# Reading a binder interface on a HicB family antitoxin

The surface covered here combines three kinds of ground: the exposed edge of a strand, a greasy patch beside it, and a helix lined with acidic residues. It belongs to a type II toxin-antitoxin system HicB family antitoxin from Chloroflexota, and the binder is a 73-residue miniprotein. Structures and binding outcomes alike come from computer prediction; nothing here has been measured in an assay.

Target: MAIYTVVLVPDRDKGGYSVSVPALPGLLTQGDTREEALDAACEAIAFHLECLAEEGTPIPSDDSVVGDPAGVGVLIELIEVPST

Starting binder: SEEKMRAIRRLLEDIFGEVERVVAIRRRGRLVYIFEAGGIEITVSMPRGRPMVIISDPDKEDVAEKVLRILRN

A model of the two together, with the target as the first chain:
Amino acid sequence: MAIYTVVLVPDRDKGGYSVSVPALPGLLTQGDTREEALDAACEAIAFHLECLAEEGTPIPSDDSVVGDPAGVGVLIELIEVPST
Amino acid sequence: SEEKMRAIRRLLEDIFGEVERVVAIRRRGRLVYIFEAGGIEITVSMPRGRPMVIISDPDKEDVAEKVLRILRN
């Protein structure tokens, strides 16, 4: 198991959240609720880590330091993800 | 869906002028589309109906957000 910081930004137009992962730049997903967005993030991170391992690419650790949220409704969450 | 993948190709063509390569592969049991355009790689999947986008150049996350929006529709 590994812990990653995720940033959930509200989607003004459709509701729900877009999710980014500071330790894994370029990875994006989304969910219609906070809970769905966190579930999607967990699945997307796990899949991406498996792909990185398959390619022999070093797996980034979550050394992210995220300050106070800059935007209204932005959520900063820690999630546990399968790491092998 | 193939419809969404065609829309993504058109979006990337509009942004980069051409899409150099599109492949569909099965990776760890999941269908994954890989688009090569503008010297970067965009990976798209819909695991359990949930969209996922990975873009090889993090400075172009705005492109990834546009792709994500297509997948959501």

On the target, L27 and L28 lie in the exposed strand, A44 and F47 form much of the greasy patch, and E43, E50, E54 and E55 supply negative charge. The starting binder lays strand 4 along the target strand, with V53 pairing backbone to backbone with L28 and I55 with G26. Its arginines R27, R28, R30 and R48 face the acidic helix, while helix 2 passes over L28 and Q30.

Each step below edits the template, meaning the best predicted design so far. An edit joins the template only if the result is a better predicted binder.

## Strand 4 and the greasy patch

What happens when V32 in strand 2 becomes I and M52 in strand 4 becomes S?

Prediction: V32I/M52S is deleterious, so the template is unchanged. I32 still touches the target's F47, as V32 did. M52 rests against L27, A44 and F47, whereas S52 makes only faint contact in that area. R48 also loses its contact with E43. A likely reason is that small, polar serine fills the greasy patch poorly, though the two edits are not separated.

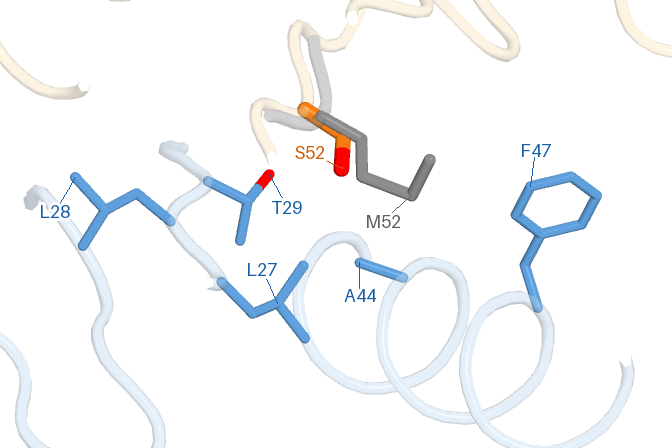
Close-up of M52S, with the old side chain gray, the new one orange, and target residues L27, L28, T29, A44 and F47 blue. In every panel, a dashed line is a polar contact in that particular model; a bond that most other predictions lack is treated as absent in the text.

Suppose M52 is instead changed to L, together with P47H in a nearby loop and L68H in helix 2. Does the binder gain?

Prediction: P47H/M52L/L68H is a poorer predicted binder, and the template stands. L52 keeps M52's contacts with L27, A44 and F47. H47 has a weaker hold on E43 than P47 had, and H68 keeps L28 and T29 but loses Q30. E61 also loses its hydrogen bond to the backbone of G26. Polar histidine may suit the helix 2 site less well than leucine, but the trio hides each edit's share.

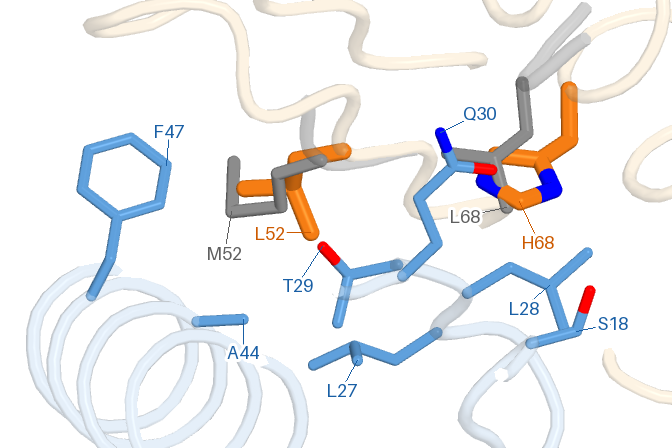
Close-up of M52L and L68H, with target residues S18, L27, L28, T29, Q30, A44 and F47.

## The acidic helix and helix 2

R28 sits in a loop facing the acidic helix. What does R28L do?

Prediction: R28L is beneficial and enters the template. R28 touches F47 and E50 and forms salt bridges with E50 and E54. L28 gives up both bridges, keeps the F47 and E50 contacts and adds C51. The inference is that a greasy side chain suits F47 and C51 well enough to outweigh the lost charge pairs. Elsewhere, R69 gains a salt bridge with D11.

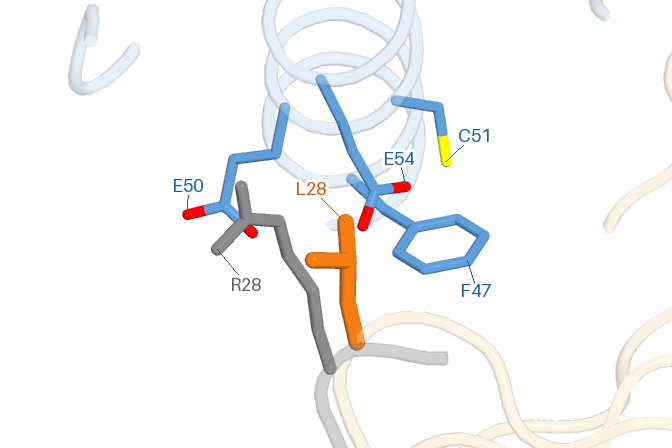
Close-up of R28L, with target residues F47, E50, C51 and E54.

E61 lies in helix 2, near the end of the target strand. Can an aromatic ring, E61F, take its place?

Prediction: E61F is neutral, so the template is kept. E61 makes a hydrogen bond to the backbone of G26 and touches G26 and L28. F61 loses that bond but keeps both contacts and adds S20, while A64 loses L28. The added ring contact may roughly repay the missing hydrogen bond.

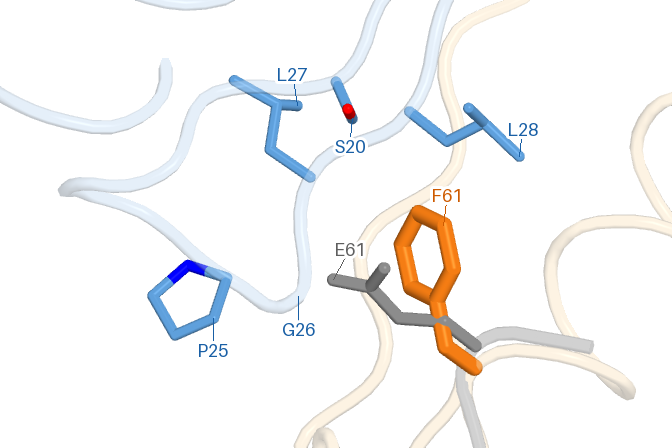
Close-up of E61F, with target residues S20, P25, G26, L27 and L28.

R27, in strand 1, faces the far end of the acidic helix. How does R27N fare?

Prediction: R27N is strongly deleterious and is not carried forward. R27 rests against C51 and forms salt bridges with E54 and E55. N27 has no charge to offer and makes only slight contact with F47, C51 and E54. Loss of positive charge beside two glutamates is the probable reason. R72 also loses a salt bridge with D32.

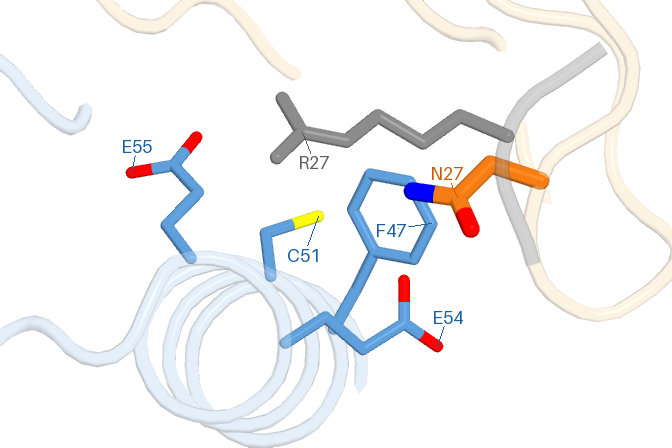
Close-up of R27N, with target residues F47, C51, E54 and E55.

Now combine an acid in the loop, L28E, with a base in helix 2, E61R. Is the pair harmful, harmless or helpful?

Prediction: L28E/E61R is very harmful, and the template remains in place. E28 still touches F47 and E50 but loses C51, and its negative charge lies close to E50 and E54. R61 swaps the bond to G26's backbone for one to S20. R69 and R72 also lose salt bridges, with D13 and D32 respectively. Repulsion between like charges at position 28 is a plausible cause, but the pair does not isolate it.

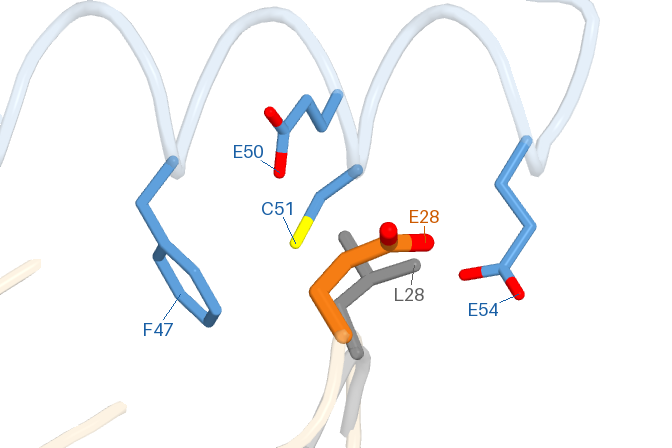
Close-up of L28E, with target residues F47, E50, C51 and E54.

What if both neighbours change more gently, as R27K/L28Q?

Prediction: the effect is negative, and the template does not move. K27 keeps the contact with C51 but shows neither of R27's salt bridges. Q28 touches F47 and E50 and forms a hydrogen bond to E54, yet loses C51. V32 loses F47 as well. The polar side chain may serve the greasy part of this site less well than leucine, though either edit could be responsible.

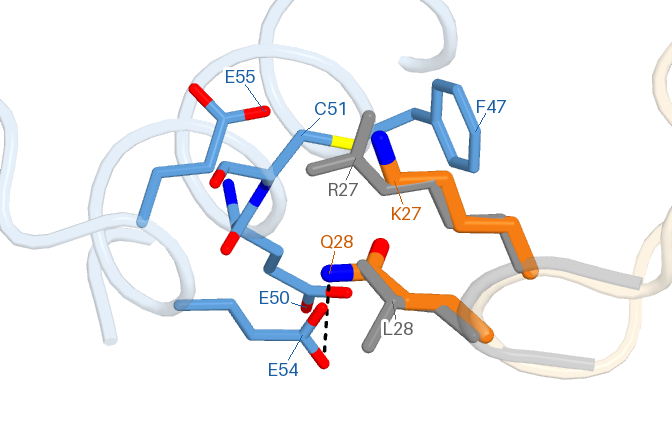
Close-up of R27K and L28Q, with target residues F47, E50, C51, E54 and E55.

R69, in helix 2, reaches two target aspartates. Does R69K, which keeps the positive charge, matter?

Prediction: R69K is harmless but brings no gain, so R69 stays. The arginine forms salt bridges with D11 and D13, while K69 makes no lasting contact with the target. The lost bridges would suggest a penalty, so the contacts do not explain the even result.

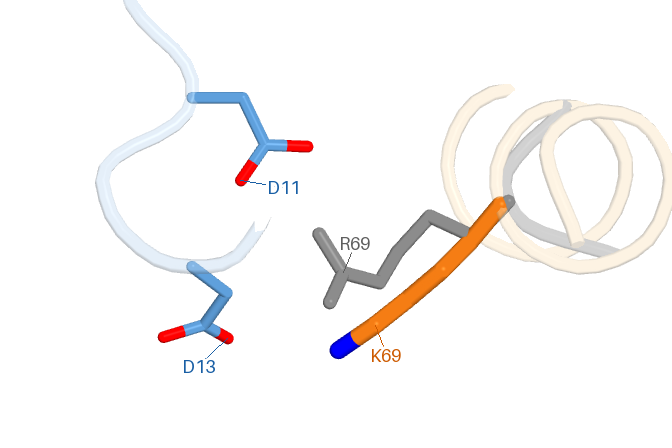
Close-up of R69K, with target residues D11 and D13.

Return to the neighbours in strand 1 and its loop, this time with R27K/L28N. Does a shorter polar residue at 28 help?

Prediction: R27K/L28N is a poorer predicted binder, and the template holds. K27 again touches C51 without the salt bridges to E54 and E55. N28 makes only marginal contact with F47, E50 and E54, where L28 rests firmly against F47, E50 and C51. Asparagine is probably too small and polar to replace leucine here, but K27 may share the blame.

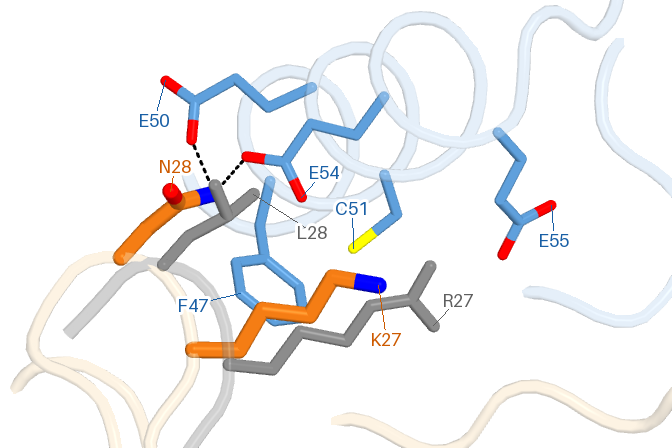
Close-up of R27K and L28N, with target residues F47, E50, C51, E54 and E55.

## The charged rim and the paired strand

R30 in strand 2 and R48 in a loop both face E43, while I55 in strand 4 pairs with G26. What follows from R30N/R48N/I55K?

Prediction: the trio is severely deleterious, and none of it is kept. In the template, R30 and R48 each form a salt bridge with E43, and I55 joins its backbone to that of G26. With the edits, the model does not settle on a trustworthy arrangement, so there are no new contacts to read. Two arginines are lost at once beside an acid, which may contribute, but no single edit can be blamed.

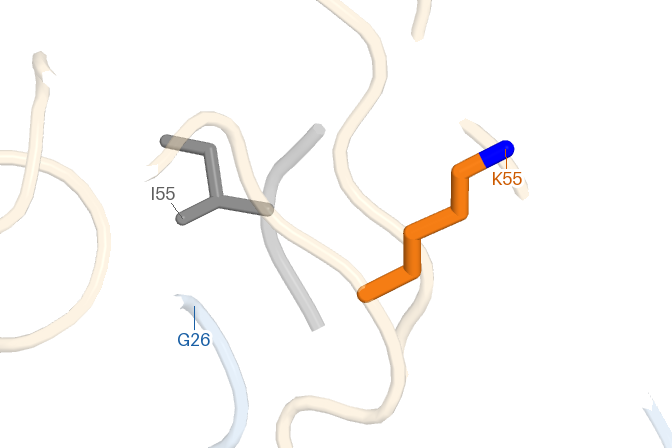
Close-up of I55K, the variant laid onto the earlier design's pose, with target residue G26.

## Helix 2 and the end of the chain

K60 precedes helix 2, and E65 lies within it above L28. How does K60R/E65M score?

Prediction: K60R/E65M is beneficial and becomes part of the template. Position 60 has no lasting target contact before or after. E65 touches L28, while M65 touches both L28 and S18. R50 also gains a salt bridge with D39, and M52 a contact with H48. Replacing a charged side chain with a greasy one over L28 is a reasonable explanation, although the edits arrive together.

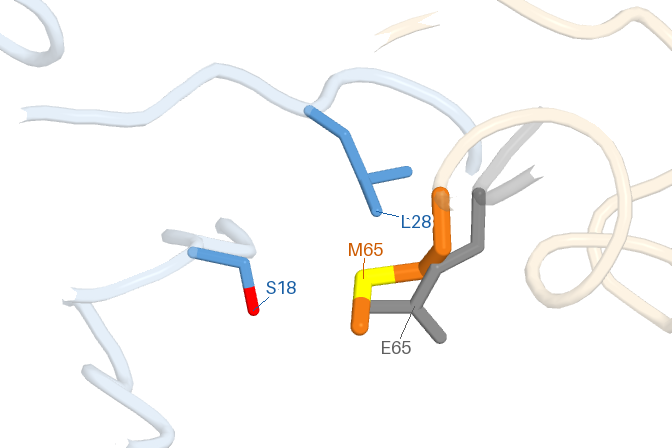
Close-up of E65M, with target residues S18 and L28.

Three sites change next: R48N in the loop by E43, R72I near the end of helix 2, and N73E at the chain's end. Do they help?

Prediction: R48N/R72I/N73E has a positive effect, and the template takes all three. N48 replaces a salt bridge to E43 with a hydrogen bond and still touches it. R72 gives up salt bridges with D11 and D32 and bonds to the backbones of K14 and G15; I72 keeps contact with Q30. Position 73 only grazes K14 either way. More contacts are lost than gained, so the contacts do not explain the improvement.

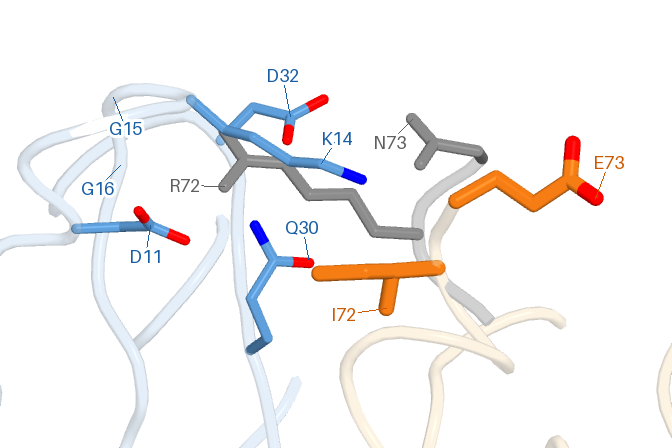
Close-up of R72I and N73E, with target residues D11, K14, G15, G16, Q30 and D32.

M65 now sits over L28 and S18. Would a branched side chain, M65I, do as well?

Prediction: M65I is neutral, and M65 is retained. I65 keeps L28 but loses S18. E61 and L68 gain contact with L28, while P51 loses Q30. Both side chains are greasy, which may be what this spot mainly asks for.

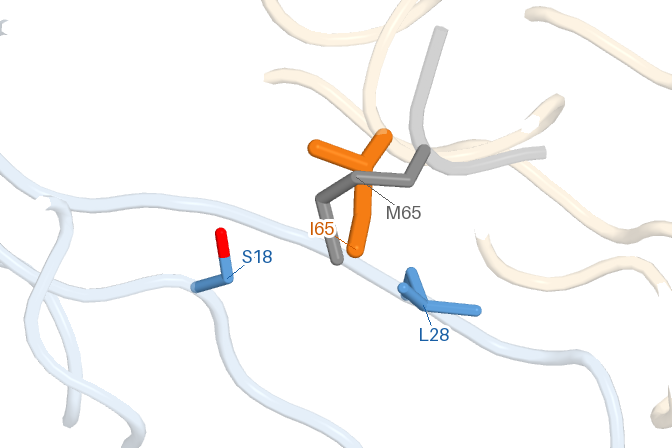
Close-up of M65I, with target residues S18 and L28.

What does a negative charge do at position 72, in I72E?

Prediction: I72E is deleterious, and I72 remains. Both residues touch Q30, but E72 also brings its negative charge close to D11. Repulsion between the two acids is the likely reason, and it appears to outweigh the contacts that E61 and L68 gain with L28.

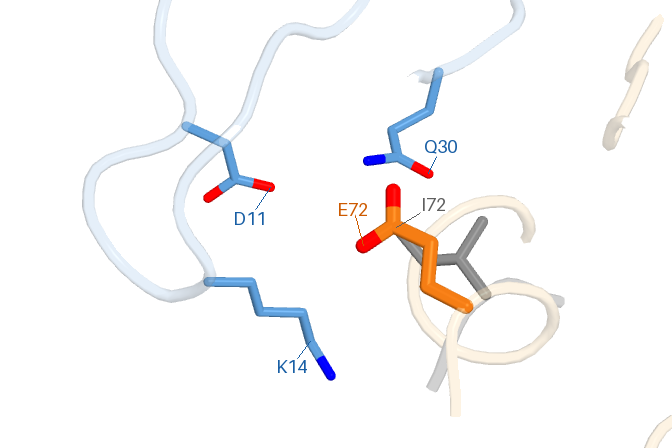
Close-up of I72E, with target residues D11, K14 and Q30.

## The paired strand and its surroundings

I55 pairs with G26 through its backbone. Is I55V, a slightly smaller greasy residue, noticed?

Prediction: I55V makes no real difference, so the template keeps I55. V55 has the same backbone pairing with G26 and the same contact with it, and E61 gains a touch on G26. The similar size and greasiness of the two side chains fit this even result.

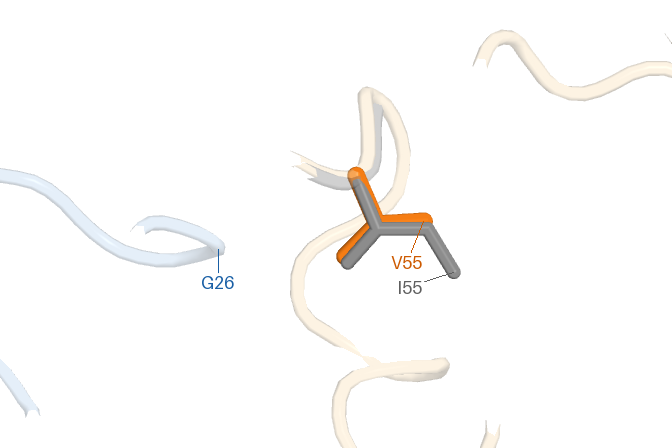
Close-up of I55V, with target residue G26.

V53 pairs with L28 in the middle of the same strand. Does a larger greasy residue, V53L, improve it?

Prediction: V53L is strongly deleterious, and V53 is kept. L53 retains the backbone pairing with L28 and even adds side-chain contact. Around it, however, A64 and M65 both lose L28, and R50 loses its salt bridge with D39. The extra bulk may be displacing these neighbours.

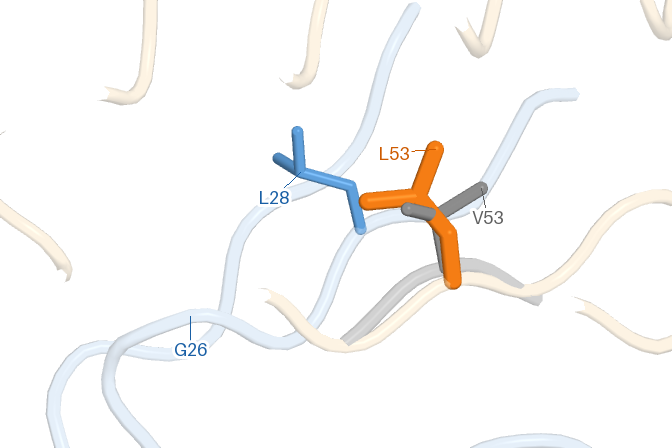
Close-up of V53L, with target residues G26 and L28.

Try a long, charged residue at the same place, V53R, along with S45T in strand 3 and L68I in helix 2. What is the effect?

Prediction: S45T/V53R/L68I is a much poorer predicted binder, and the template is untouched. The backbone pairing with L28 passes from position 53 to I54. R53 now rests against L27, A44, F47 and H48, T45 meets F47, and I68 touches L28 and Q30. N48 loses E43, and R50 loses D39. The large, charged side chain may favor this altered pairing, but the trio leaves that uncertain.

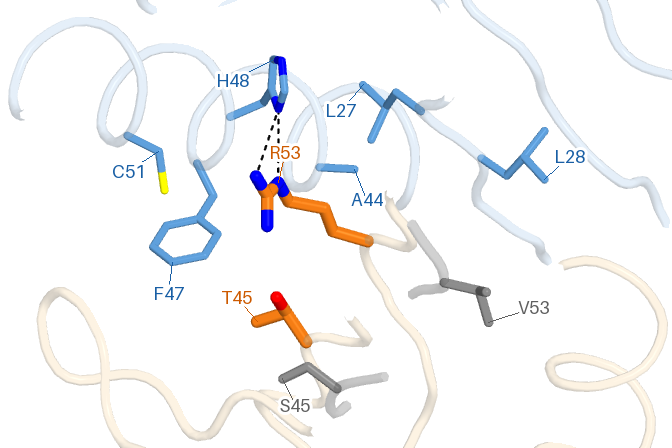
Close-up of S45T and V53R, the old binder laid onto the new pose, with target residues L27, L28, A44, F47, H48 and C51.

R30 touches F47 and bridges to E43. Is its charge needed, or will R30V do?

Prediction: R30V is neutral, and R30 stays. V30 keeps the contact with F47 but loses the salt bridge with E43, and R50 loses its bridge with D39. Greasy contact with F47 may be enough to offset those losses.

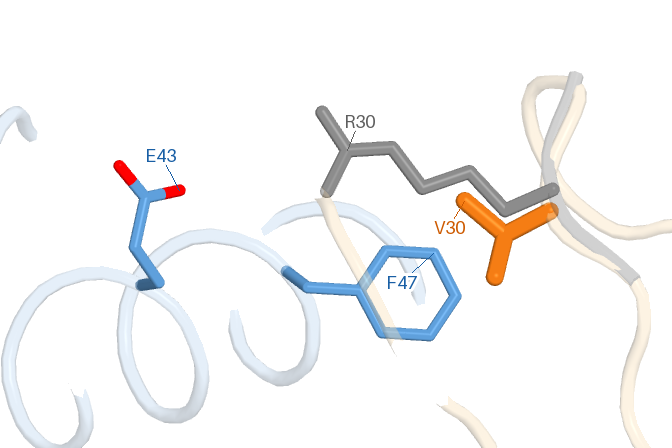
Close-up of R30V, with target residues E43 and F47.

What if position 30 becomes aromatic while two sites near the target strand turn polar, as R30Y/P51Q/V53S?

Prediction: the trio is strongly harmful, and the template is retained. Y30 makes no lasting target contact. P51 uses its backbone to hydrogen-bond T29, whereas Q51 bonds to the backbone of E36 and touches A40. S53 touches T29 but loses the backbone pairing with L28. Losing that pairing may be costly, though three changes at once prevent a firm verdict.

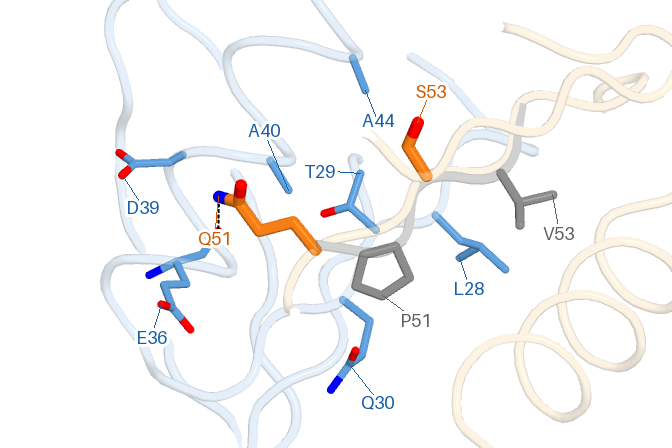
Close-up of P51Q and V53S, the old binder laid onto the new pose, with target residues L28, T29, Q30, E36, D39, A40 and A44.

## What this target wants from a binder

The best predicted design is the template carrying R28L, K60R/E65M and R48N/R72I/N73E. It is predicted to be a far better binder than the start.

Final binder: SEEKMRAIRRLLEDIFGEVERVVAIRRLGRLVYIFEAGGIEITVSMPNGRPMVIISDPDREDVAMKVLRILIE

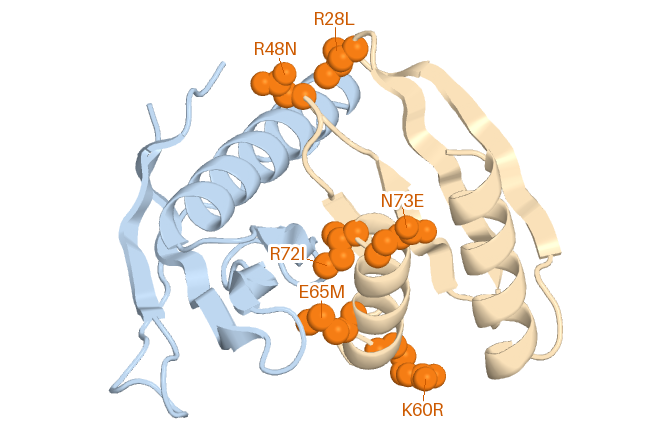
The whole final complex, target pale blue and binder pale orange, with side chains that differ from the start as orange spheres.

The predictions favor a strand that pairs cleanly with L28 and G26. Position 53 wants valine: leucine alone is strongly harmful, and arginine and serine fare badly in company. Position 55 accepts isoleucine or valine. At 52, methionine reaches L27, A44 and F47; serine and leucine appear only in losing combinations, so their own effects remain open.

Facing the acidic helix, arginine at 27 is favored near E54 and E55. Asparagine is strongly harmful there, while lysine was tried only alongside changes at 28. Position 28 favors leucine against F47 and C51 over arginine; glutamate, glutamine and asparagine all did worse, but never alone. Position 30 tolerates valine as well as arginine.

On helix 2, position 65 suits methionine or isoleucine over L28. Position 72 should avoid glutamate near D11, and isoleucine serves well there. Positions 61 and 69 look forgiving, since E61F and R69K are each neutral alone. Overall, the predictions favor greasy side chains over F47 and L28, positive charge at 27, and no added acid beside the target's own.